The binder covered a largely helical surface of an AAA-like domain-containing protein from Cyanophyceae, where a patch of leucine, valine and isoleucine side chains was bordered by charged and aromatic residues. The binder itself was a three-helix miniprotein of 85 residues. All structures and binding effects described here were predicted by computation, and none was measured in the laboratory.

Target sequence: MVDGIVKKILILSANPKDTSKQYLIQLHGLSWNDSQVEQLINLVDGHPYLLRVVLYEIARGRITLNRLLETAPTEEGCYSEHLRRHLLNLQEDEELLAAFKRVLAVAQPVDVGNTAAFKLRSMGLVKLRGNSVIPLCDLYRQYFGDRLEVR

Starting binder sequence: SSPLAQLILRVIKIVLKKHPWNEDQFRELLGEMELVTIEPKADALAETGGDPEVEALYEEMFEEVRSEGYEIFEESQKEQEAAAQ

In silico complex, binder last:
Amino acid sequence: MVDGIVKKILILSANPKDTSKQYLIQLHGLSWNDSQVEQLINLVDGHPYLLRVVLYEIARGRITLNRLLETAPTEEGCYSEHLRRHLLNLQEDEELLAAFKRVLAVAQPVDVGNTAAFKLRSMGLVKLRGNSVIPLCDLYRQYFGDRLEVR
Amino acid sequence: SSPLAQLILRVIKIVLKKHPWNEDQFRELLGEMELVTIEPKADALAETGGDPEVEALYEEMFEEVRSEGYEIFEESQKEQEAAAQ
């Protein structure tokens, strides 16, 4: 309710003459410092699509950064549909699923073989580190590690 | 400049500080950042009855982001070139 009230006040307080400038200035969730922005970038490793998803929700006044970071790797977060689609696609290919579980099981890059590595990369789940792979970003490591019961 | 533009520019700056991207990767980021403004712009227009001044301000805001974003990108390229020497 509080977030909804704040969004409504910002929109309704937009006076046509003052409104253009005041409306843009009054977007509540946009007073982040560099440390907060860095936390977001570290979670998604700067990937543009993943940044857009969260910034879009913040710009709409739907969620604060702290709430977003708390919920992002869960089914309650703004990424849940995106992550669920990847999860279902993985579960249709047992060899690929097993390879991805190996990637999630350790902090170091893992050599899963060329075929699995390139398939996982083409799905956007991993990035290459030499002949090995690591998860695309920490968001994926957290979500898939939990959902696939790795650890 | 607007708080939304300032947030987007901070994201661009910190991303490029951490990632030595080429121009194609930067342009992908810039394109995604423009999409961040779509719903807030639509909401503002709906609440102001389609006020053309509101539309113009959102367009000017992102033109500022694009221009300053390229300045940040060009500085990042100079830093990458210096590090390679």

At the outset, the binder's first helix lay over target Trp32, Val37, Ile41, Leu51 and Leu55. Its second helix ran from target Pro48 past Arg52 to Tyr56 and Arg60, and its third touched target Leu24. Each step was built on and compared with the running best, initially the starting design.

## Step 1: Glu32 and Asp43

Phenylalanine in place of Glu32, with glutamate in place of Asp43, was a large predicted loss for binding. In the binder's second helix, Glu32 had rested against target Pro48 and Tyr49 and formed a salt bridge with Arg52, whereas binder Asp43 had no stable contact. The variant could not be placed reliably on the target. A bulky ring at a charged contact seemed the likelier cause, although this step did not separate the changes.

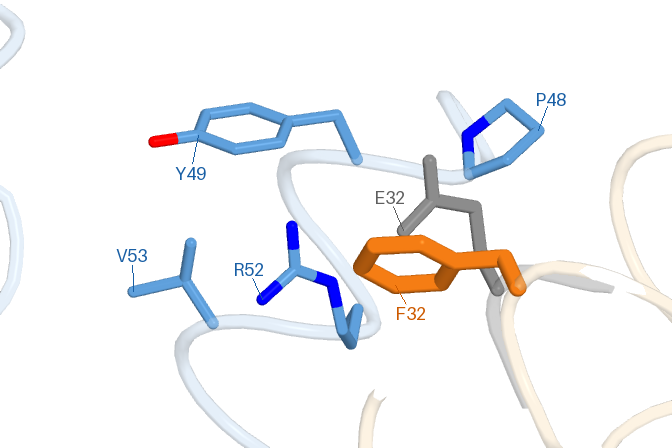
Phenylalanine (orange) in place of binder Glu32 (gray), overlaid on the earlier pose beside target Pro48, Tyr49 and Arg52 (blue). Each close-up shows one of several predicted models, with close polar atoms joined by dashes; some don't hold up in repeat predictions, and the text doesn't count them.

## Step 2: Val11 and Asp51

Methionine in place of Val11, with serine in place of Asp51, made the design bind worse in the prediction. Like valine, the first-helix methionine met target Val37, Leu51 and Leu55, but binder Ile14 lost touch with target Asp34. Loop position 51 had no lasting contact before or after. The longer methionine may have fitted the hydrophobic patch less neatly.

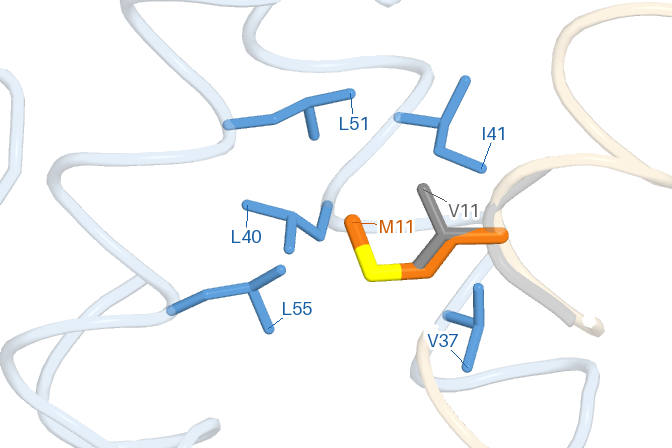
Methionine in place of binder Val11, among target Val37, Leu51 and Leu55.

## Step 3: Leu4 and Arg10

The variant with tryptophan in place of both Leu4 and Arg10 was predicted to bind far less tightly than the running best. In the first helix, Leu4 had only grazed target Leu27 and Ala59, while Arg10 had hydrogen-bonded to the backbone of target Trp32 and paired with Asp34. No dependable arrangement of the complex emerged. Either large ring could have been hard to accommodate.

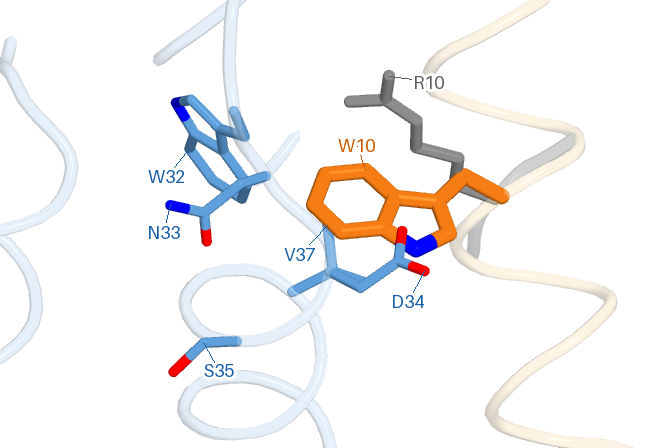
Tryptophan in place of binder Arg10, overlaid on the earlier pose near target Trp32, Asp34 and Val37.

## Step 4: Leu4

Alanine in place of Leu4 was expected to weaken binding. The leucine's light contact disappeared and the binder shifted. Its Leu7 left target Trp32 and Leu55 for Gly29, and its Lys18 came away from target Ile41. The leucine's bulk apparently helped to seat the first helix despite its marginal contact.

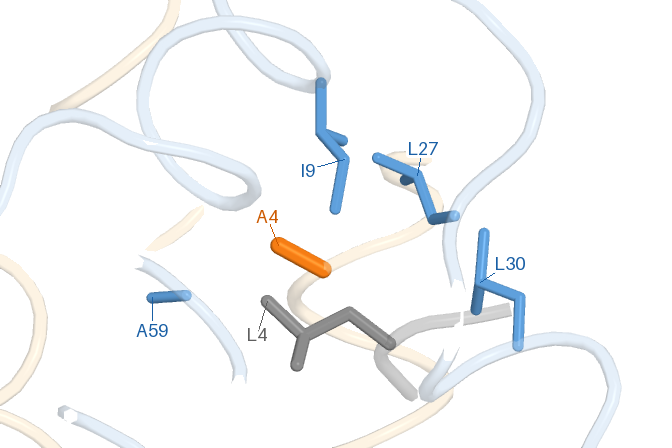
Alanine in place of binder Leu4, near target Leu27, Leu30 and Ala59.

## Step 5: Glu32

Phenylalanine in place of Glu32, now alone, was a large computed loss for binding. The ring could not reproduce the salt bridge to target Arg52, and again the binder found no convincing position. This change was therefore sufficient for a loss like that in step 1, perhaps because the ring crowded target Pro48 and Tyr49.

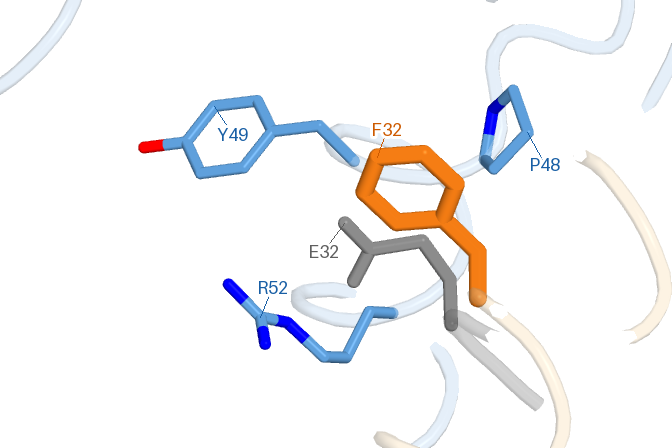
Phenylalanine in place of binder Glu32, beside target Pro48, Tyr49 and Arg52.

## Step 6: Ile14

Valine in place of Ile14 made no clear difference to predicted binding. The smaller first-helix residue kept target Val37 and Ile41 and exchanged Asp34 for Glu38. Elsewhere, binder Val54 reached target Ser20, and binder Lys18 lost target Ile41. Position 14 seemed to tolerate a shorter branched side chain, but the change was not retained.

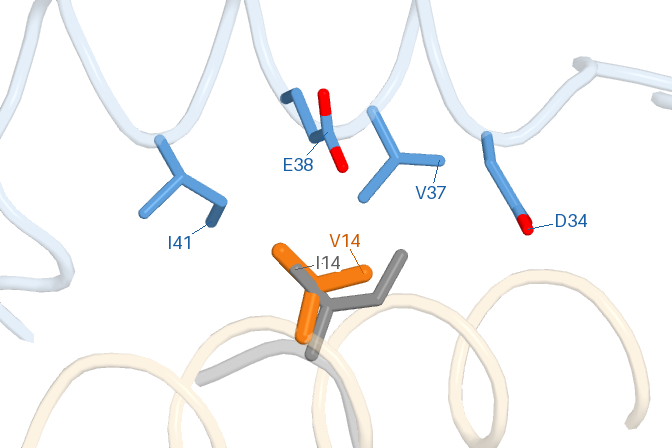
Valine in place of binder Ile14, with target Asp34, Val37, Glu38 and Ile41.

## Step 7: Glu32 and Leu35

The variant with aspartate in place of both Glu32 and Leu35 was modelled as binding about as tightly as the running best. Both original residues had leaned on target Arg52, whereas Asp32 made no stable contact and Asp35 only brushed it. The binder shifted, bringing its Leu4 and Leu7 onto target Ile58 and its Ile8 onto target Leu55, while giving up other first-helix packing. The salt bridge thus appeared dispensable, possibly because the new packing compensated. Neither change was kept.

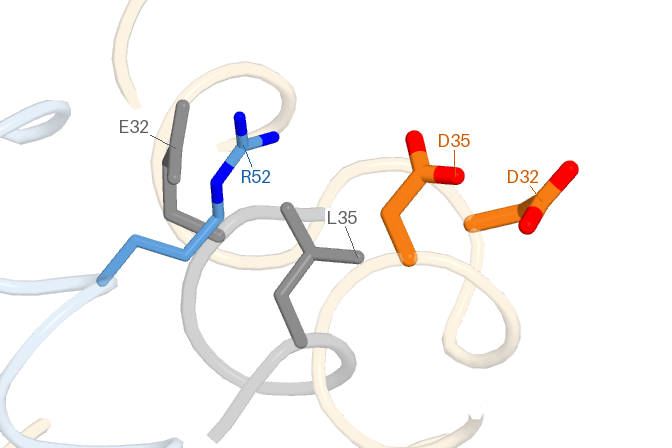
Aspartate in place of binder Glu32 and Leu35 near target Arg52, with the old binder overlaid on the new pose.

## Step 8: Glu32 and Leu35

Arginine in place of Glu32, with alanine in place of Leu35, was expected to weaken binding greatly. No trustworthy pose was obtained. Arginine would have put a positive charge beside target Arg52, and alanine offered less surface to pack against it. Since Leu35 had been replaced without penalty in step 7, repulsion or crowding at position 32 was the more plausible explanation.

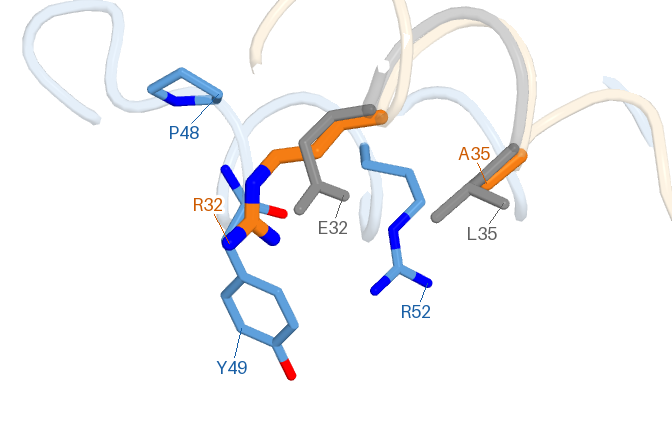
Arginine in place of binder Glu32 and alanine in place of Leu35, overlaid on the earlier pose by target Pro48, Tyr49 and Arg52.

## Step 9: Arg10

Phenylalanine in place of Arg10 was a large predicted loss for binding. Its side chain could neither donate a hydrogen bond to target Trp32 nor pair with Asp34, and the geometry of the complex became uncertain. Together with step 3, this suggested that aromatic rings were poorly suited to this polar edge.

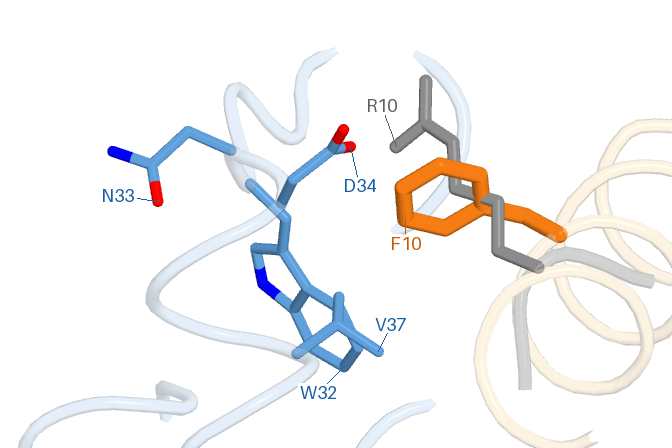
Phenylalanine in place of binder Arg10, near target Trp32, Asp34 and Val37.

## Step 10: Arg10 and Asp51

Asparagine in place of both Arg10 and Asp51 left the design binding much as before in the model. Asn10 only skimmed target Asp34 and Val37, and binder position 51 still lacked a stable contact. Because arginine's polar bonds were lost without evident cost, the earlier losses probably owed more to the rings introduced. The starting design remained the running best.

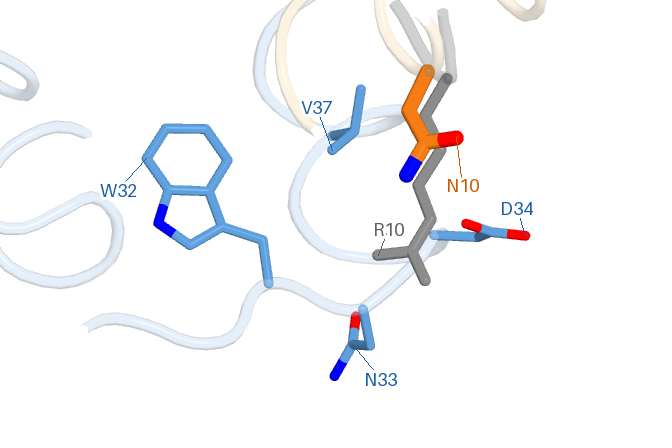
Asparagine in place of binder Arg10, near target Trp32, Asp34 and Val37.

## Step 11: Ile14 and Lys18

The variant with threonine in place of Ile14 and arginine in place of Lys18 was predicted to bind more tightly than the running best. Thr14 kept target Val37 and Ile41 but released Asp34. A turn along the first helix, Arg18 preserved lysine's contact with target Ile41 and hydrogen bond to Asn42, and added a salt bridge with Glu38. Binder Val15 also reached target Gly46. Arginine's broad guanidinium group plausibly served these polar partners together, although neither change was tested alone. Both were carried forward.

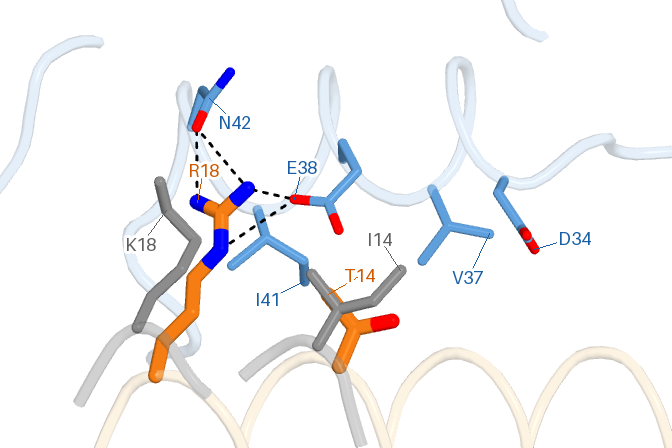
Threonine in place of binder Ile14 and arginine in place of Lys18, with target Val37, Glu38, Ile41 and Asn42.

## Step 12: Leu29

Lysine in place of Leu29 was expected to weaken binding severely. This second-helix position still touched target Pro48, but the binder moved. Its Leu7 and Val11 lost target Leu55 and its Leu4 lost target Leu30, while new contacts formed with target His28, Gly29 and Ile58. A charge so near the hydrophobic patch may have been costly to bury.

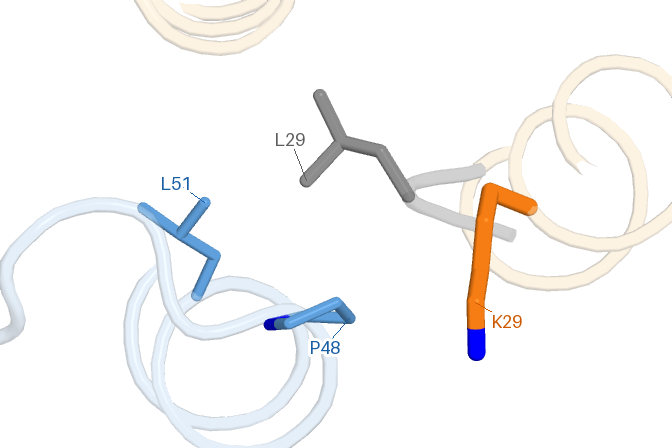
Lysine in place of binder Leu29, beside target Pro48 and Leu51.

## Step 13: Glu32 and Glu47

Arginine in place of Glu32, with aspartate in place of Glu47, was a large modelled loss for binding. Arg32 still lay against target Pro48, Tyr49 and Arg52, but without the salt bridge, and second-helix position 47 had no stable contact in either form. New contacts from binder Leu4 to target Leu27 and from binder Glu39 to target Arg60 did not make up the difference. As in step 8, like charges at close range offered a likely reason.

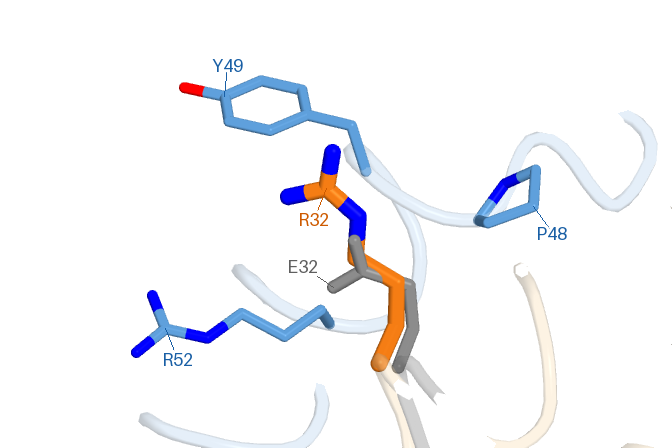
Arginine in place of binder Glu32, beside target Pro48, Tyr49 and Arg52.

## Step 14: Glu32 and Leu57

Glutamine in place of Glu32, with phenylalanine in place of Leu57, made little difference to computed binding. Gln32 preserved the packing and formed a hydrogen bond to target Arg52 instead of a salt bridge. Third-helix position 57 held no steady contact either way, while binder Leu4 gained target Ala59 and binder Glu39 paired with target Arg60. A neutral polar residue of glutamate's size seemed adequate, but neither change was adopted.

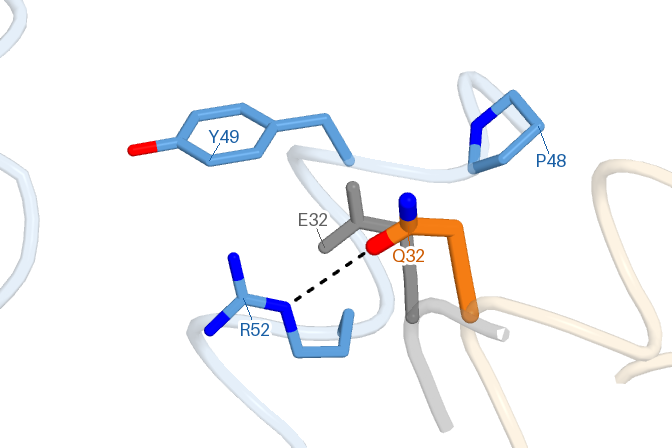
Glutamine in place of binder Glu32, beside target Pro48, Tyr49 and Arg52.

## Step 15: Val36 and Glu39

The variant with isoleucine in place of Val36 and glutamine in place of Glu39 was predicted to bind about as tightly as the running best. In the second helix, Ile36 met target Arg52 and Leu55 as valine had. Gln39 stayed against target Tyr56 but lost the hydrogen bond to it and the contact with Arg60. The binder shifted and its Glu47 hydrogen-bonded to target Thr19, perhaps offsetting those losses. The running best was unchanged.

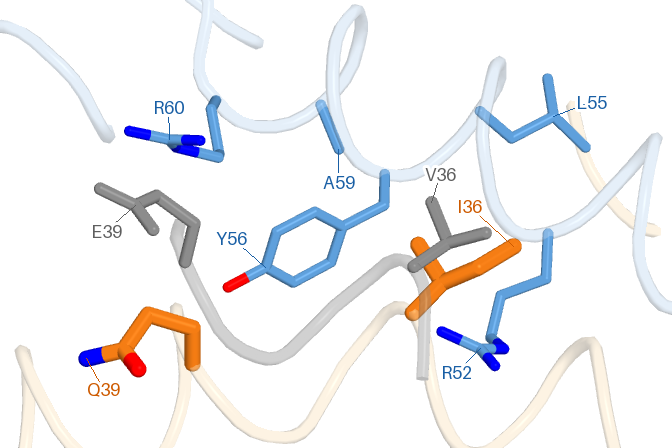
Isoleucine in place of binder Val36 and glutamine in place of Glu39, with target Arg52, Leu55, Tyr56 and Arg60.

## Step 16: Glu39 and Leu57

Methionine in place of Glu39, with alanine in place of Leu57, was expected to improve binding. Met39 lay against target Tyr56 and Arg60 without glutamate's hydrogen bond, and Ala57 lightly touched target Leu24. Binder Pro3 and Ala44 gained contacts with target Ile25 and Tyr23, respectively. Flexible, nonpolar methionine may have suited the tyrosine ring, or the small alanine may have let the third helix settle closer. Both changes entered the running best.

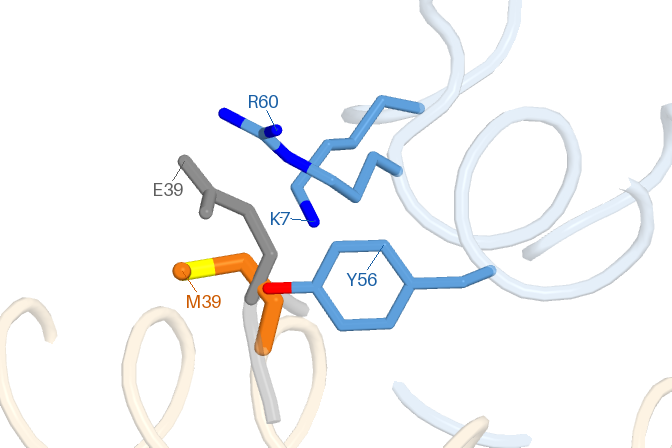
Methionine in place of binder Glu39, beside target Tyr56 and Arg60.

## Step 17: Pro40

Valine in place of Pro40 was a predicted gain for binding. Proline had touched target Ala59, whereas valine met Tyr56. Binder Asp43 gained a hydrogen bond to that tyrosine, and binder Leu4 reached target Ala59. In exchange, binder Pro3, Trp21 and Met39 lost target Ile25, Pro48 and Arg60, respectively. Proline cannot donate a backbone hydrogen bond, so its replacement may have let the second helix lie more favorably along the target. The change was kept.

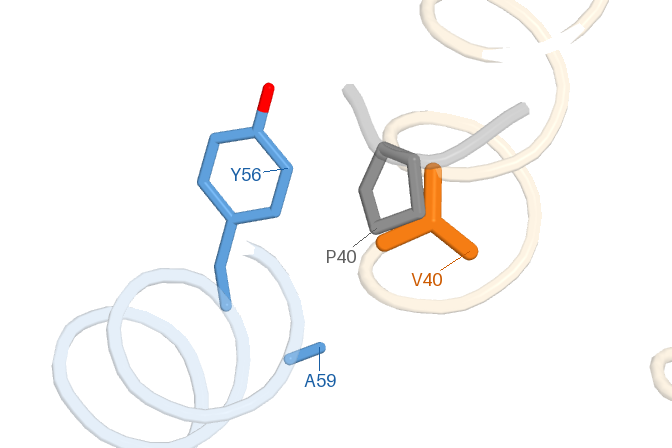
Valine in place of binder Pro40 near target Tyr56 and Ala59, with the old binder overlaid on the new pose.

## Step 18: Val15 and Ala57

Serine in place of Val15, with isoleucine in place of Ala57, made the design bind worse in the model. First-helix Val15 had packed against target Ile41 and Gly46, which serine scarcely reached. Ile57 lost alanine's contact with target Leu24, and binder His19 lost its hydrogen bond to target Asp45, although binder Glu32 gained target Tyr49. Poorer packing at either changed position could have been responsible, and both changes were discarded.

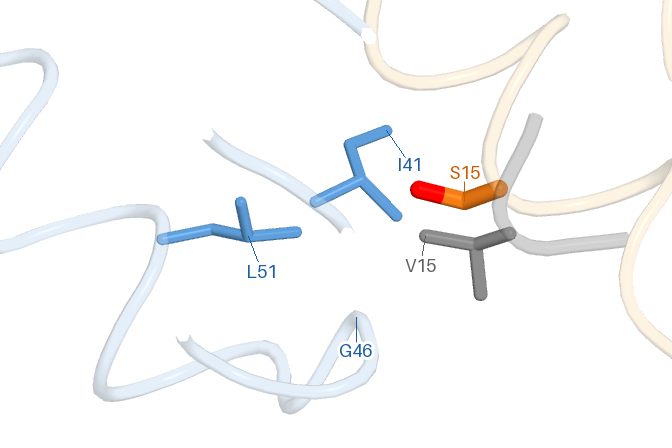
Serine in place of binder Val15, near target Ile41, Gly46 and Leu51.

## The resulting design and the target's preferences

The best design overall came from step 17 and was predicted to bind far better than the start, with a confidently modelled interface. Its new residues were Thr14, Arg18, Met39, Val40 and Ala57.

Final binder sequence: SSPLAQLILRVIKTVLKRHPWNEDQFRELLGEMELVTIMVKADALAETGGDPEVEAAYEEMFEEVRSEGYEIFEESQKEQEAAAQ

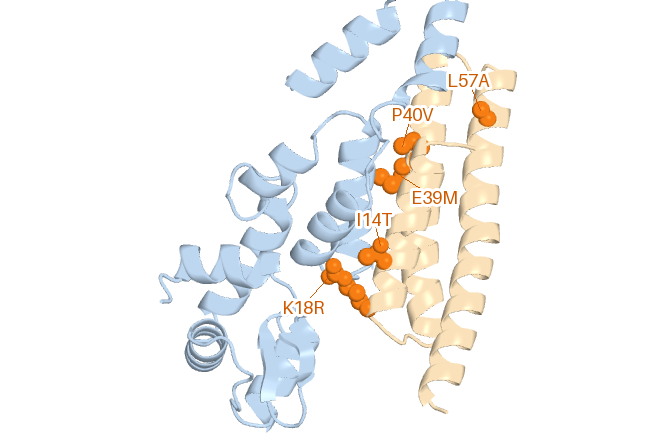
The whole final complex, with the target pale blue, the binder pale orange and side chains that differ from the start as orange spheres.

The predictions favored a nonpolar center, with binder Leu7, Val11, Val15, Leu29, Met33 and Val36 covering the surface around target Ile41, Pro48, Leu51 and Leu55, and binder Leu4 at one end. Alanine at position 4 and lysine at 29 were disfavored, as were paired changes that included methionine at 11 or serine at 15.

At the polar margins, binder position 32 accepted glutamate, aspartate or glutamine near target Arg52, while variants bearing phenylalanine or arginine fared far worse. Binder position 10 accepted arginine or asparagine, but neither aromatic residue tried. Arginine at 18, reaching target Glu38 and Asn42, was favored together with a small branched threonine at 14.

Around target Tyr56, the predictions preferred nonpolar packing from the binder's second helix, with valine rather than proline at 40 and methionine at 39, the latter introduced alongside a small alanine at 57 facing target Leu24.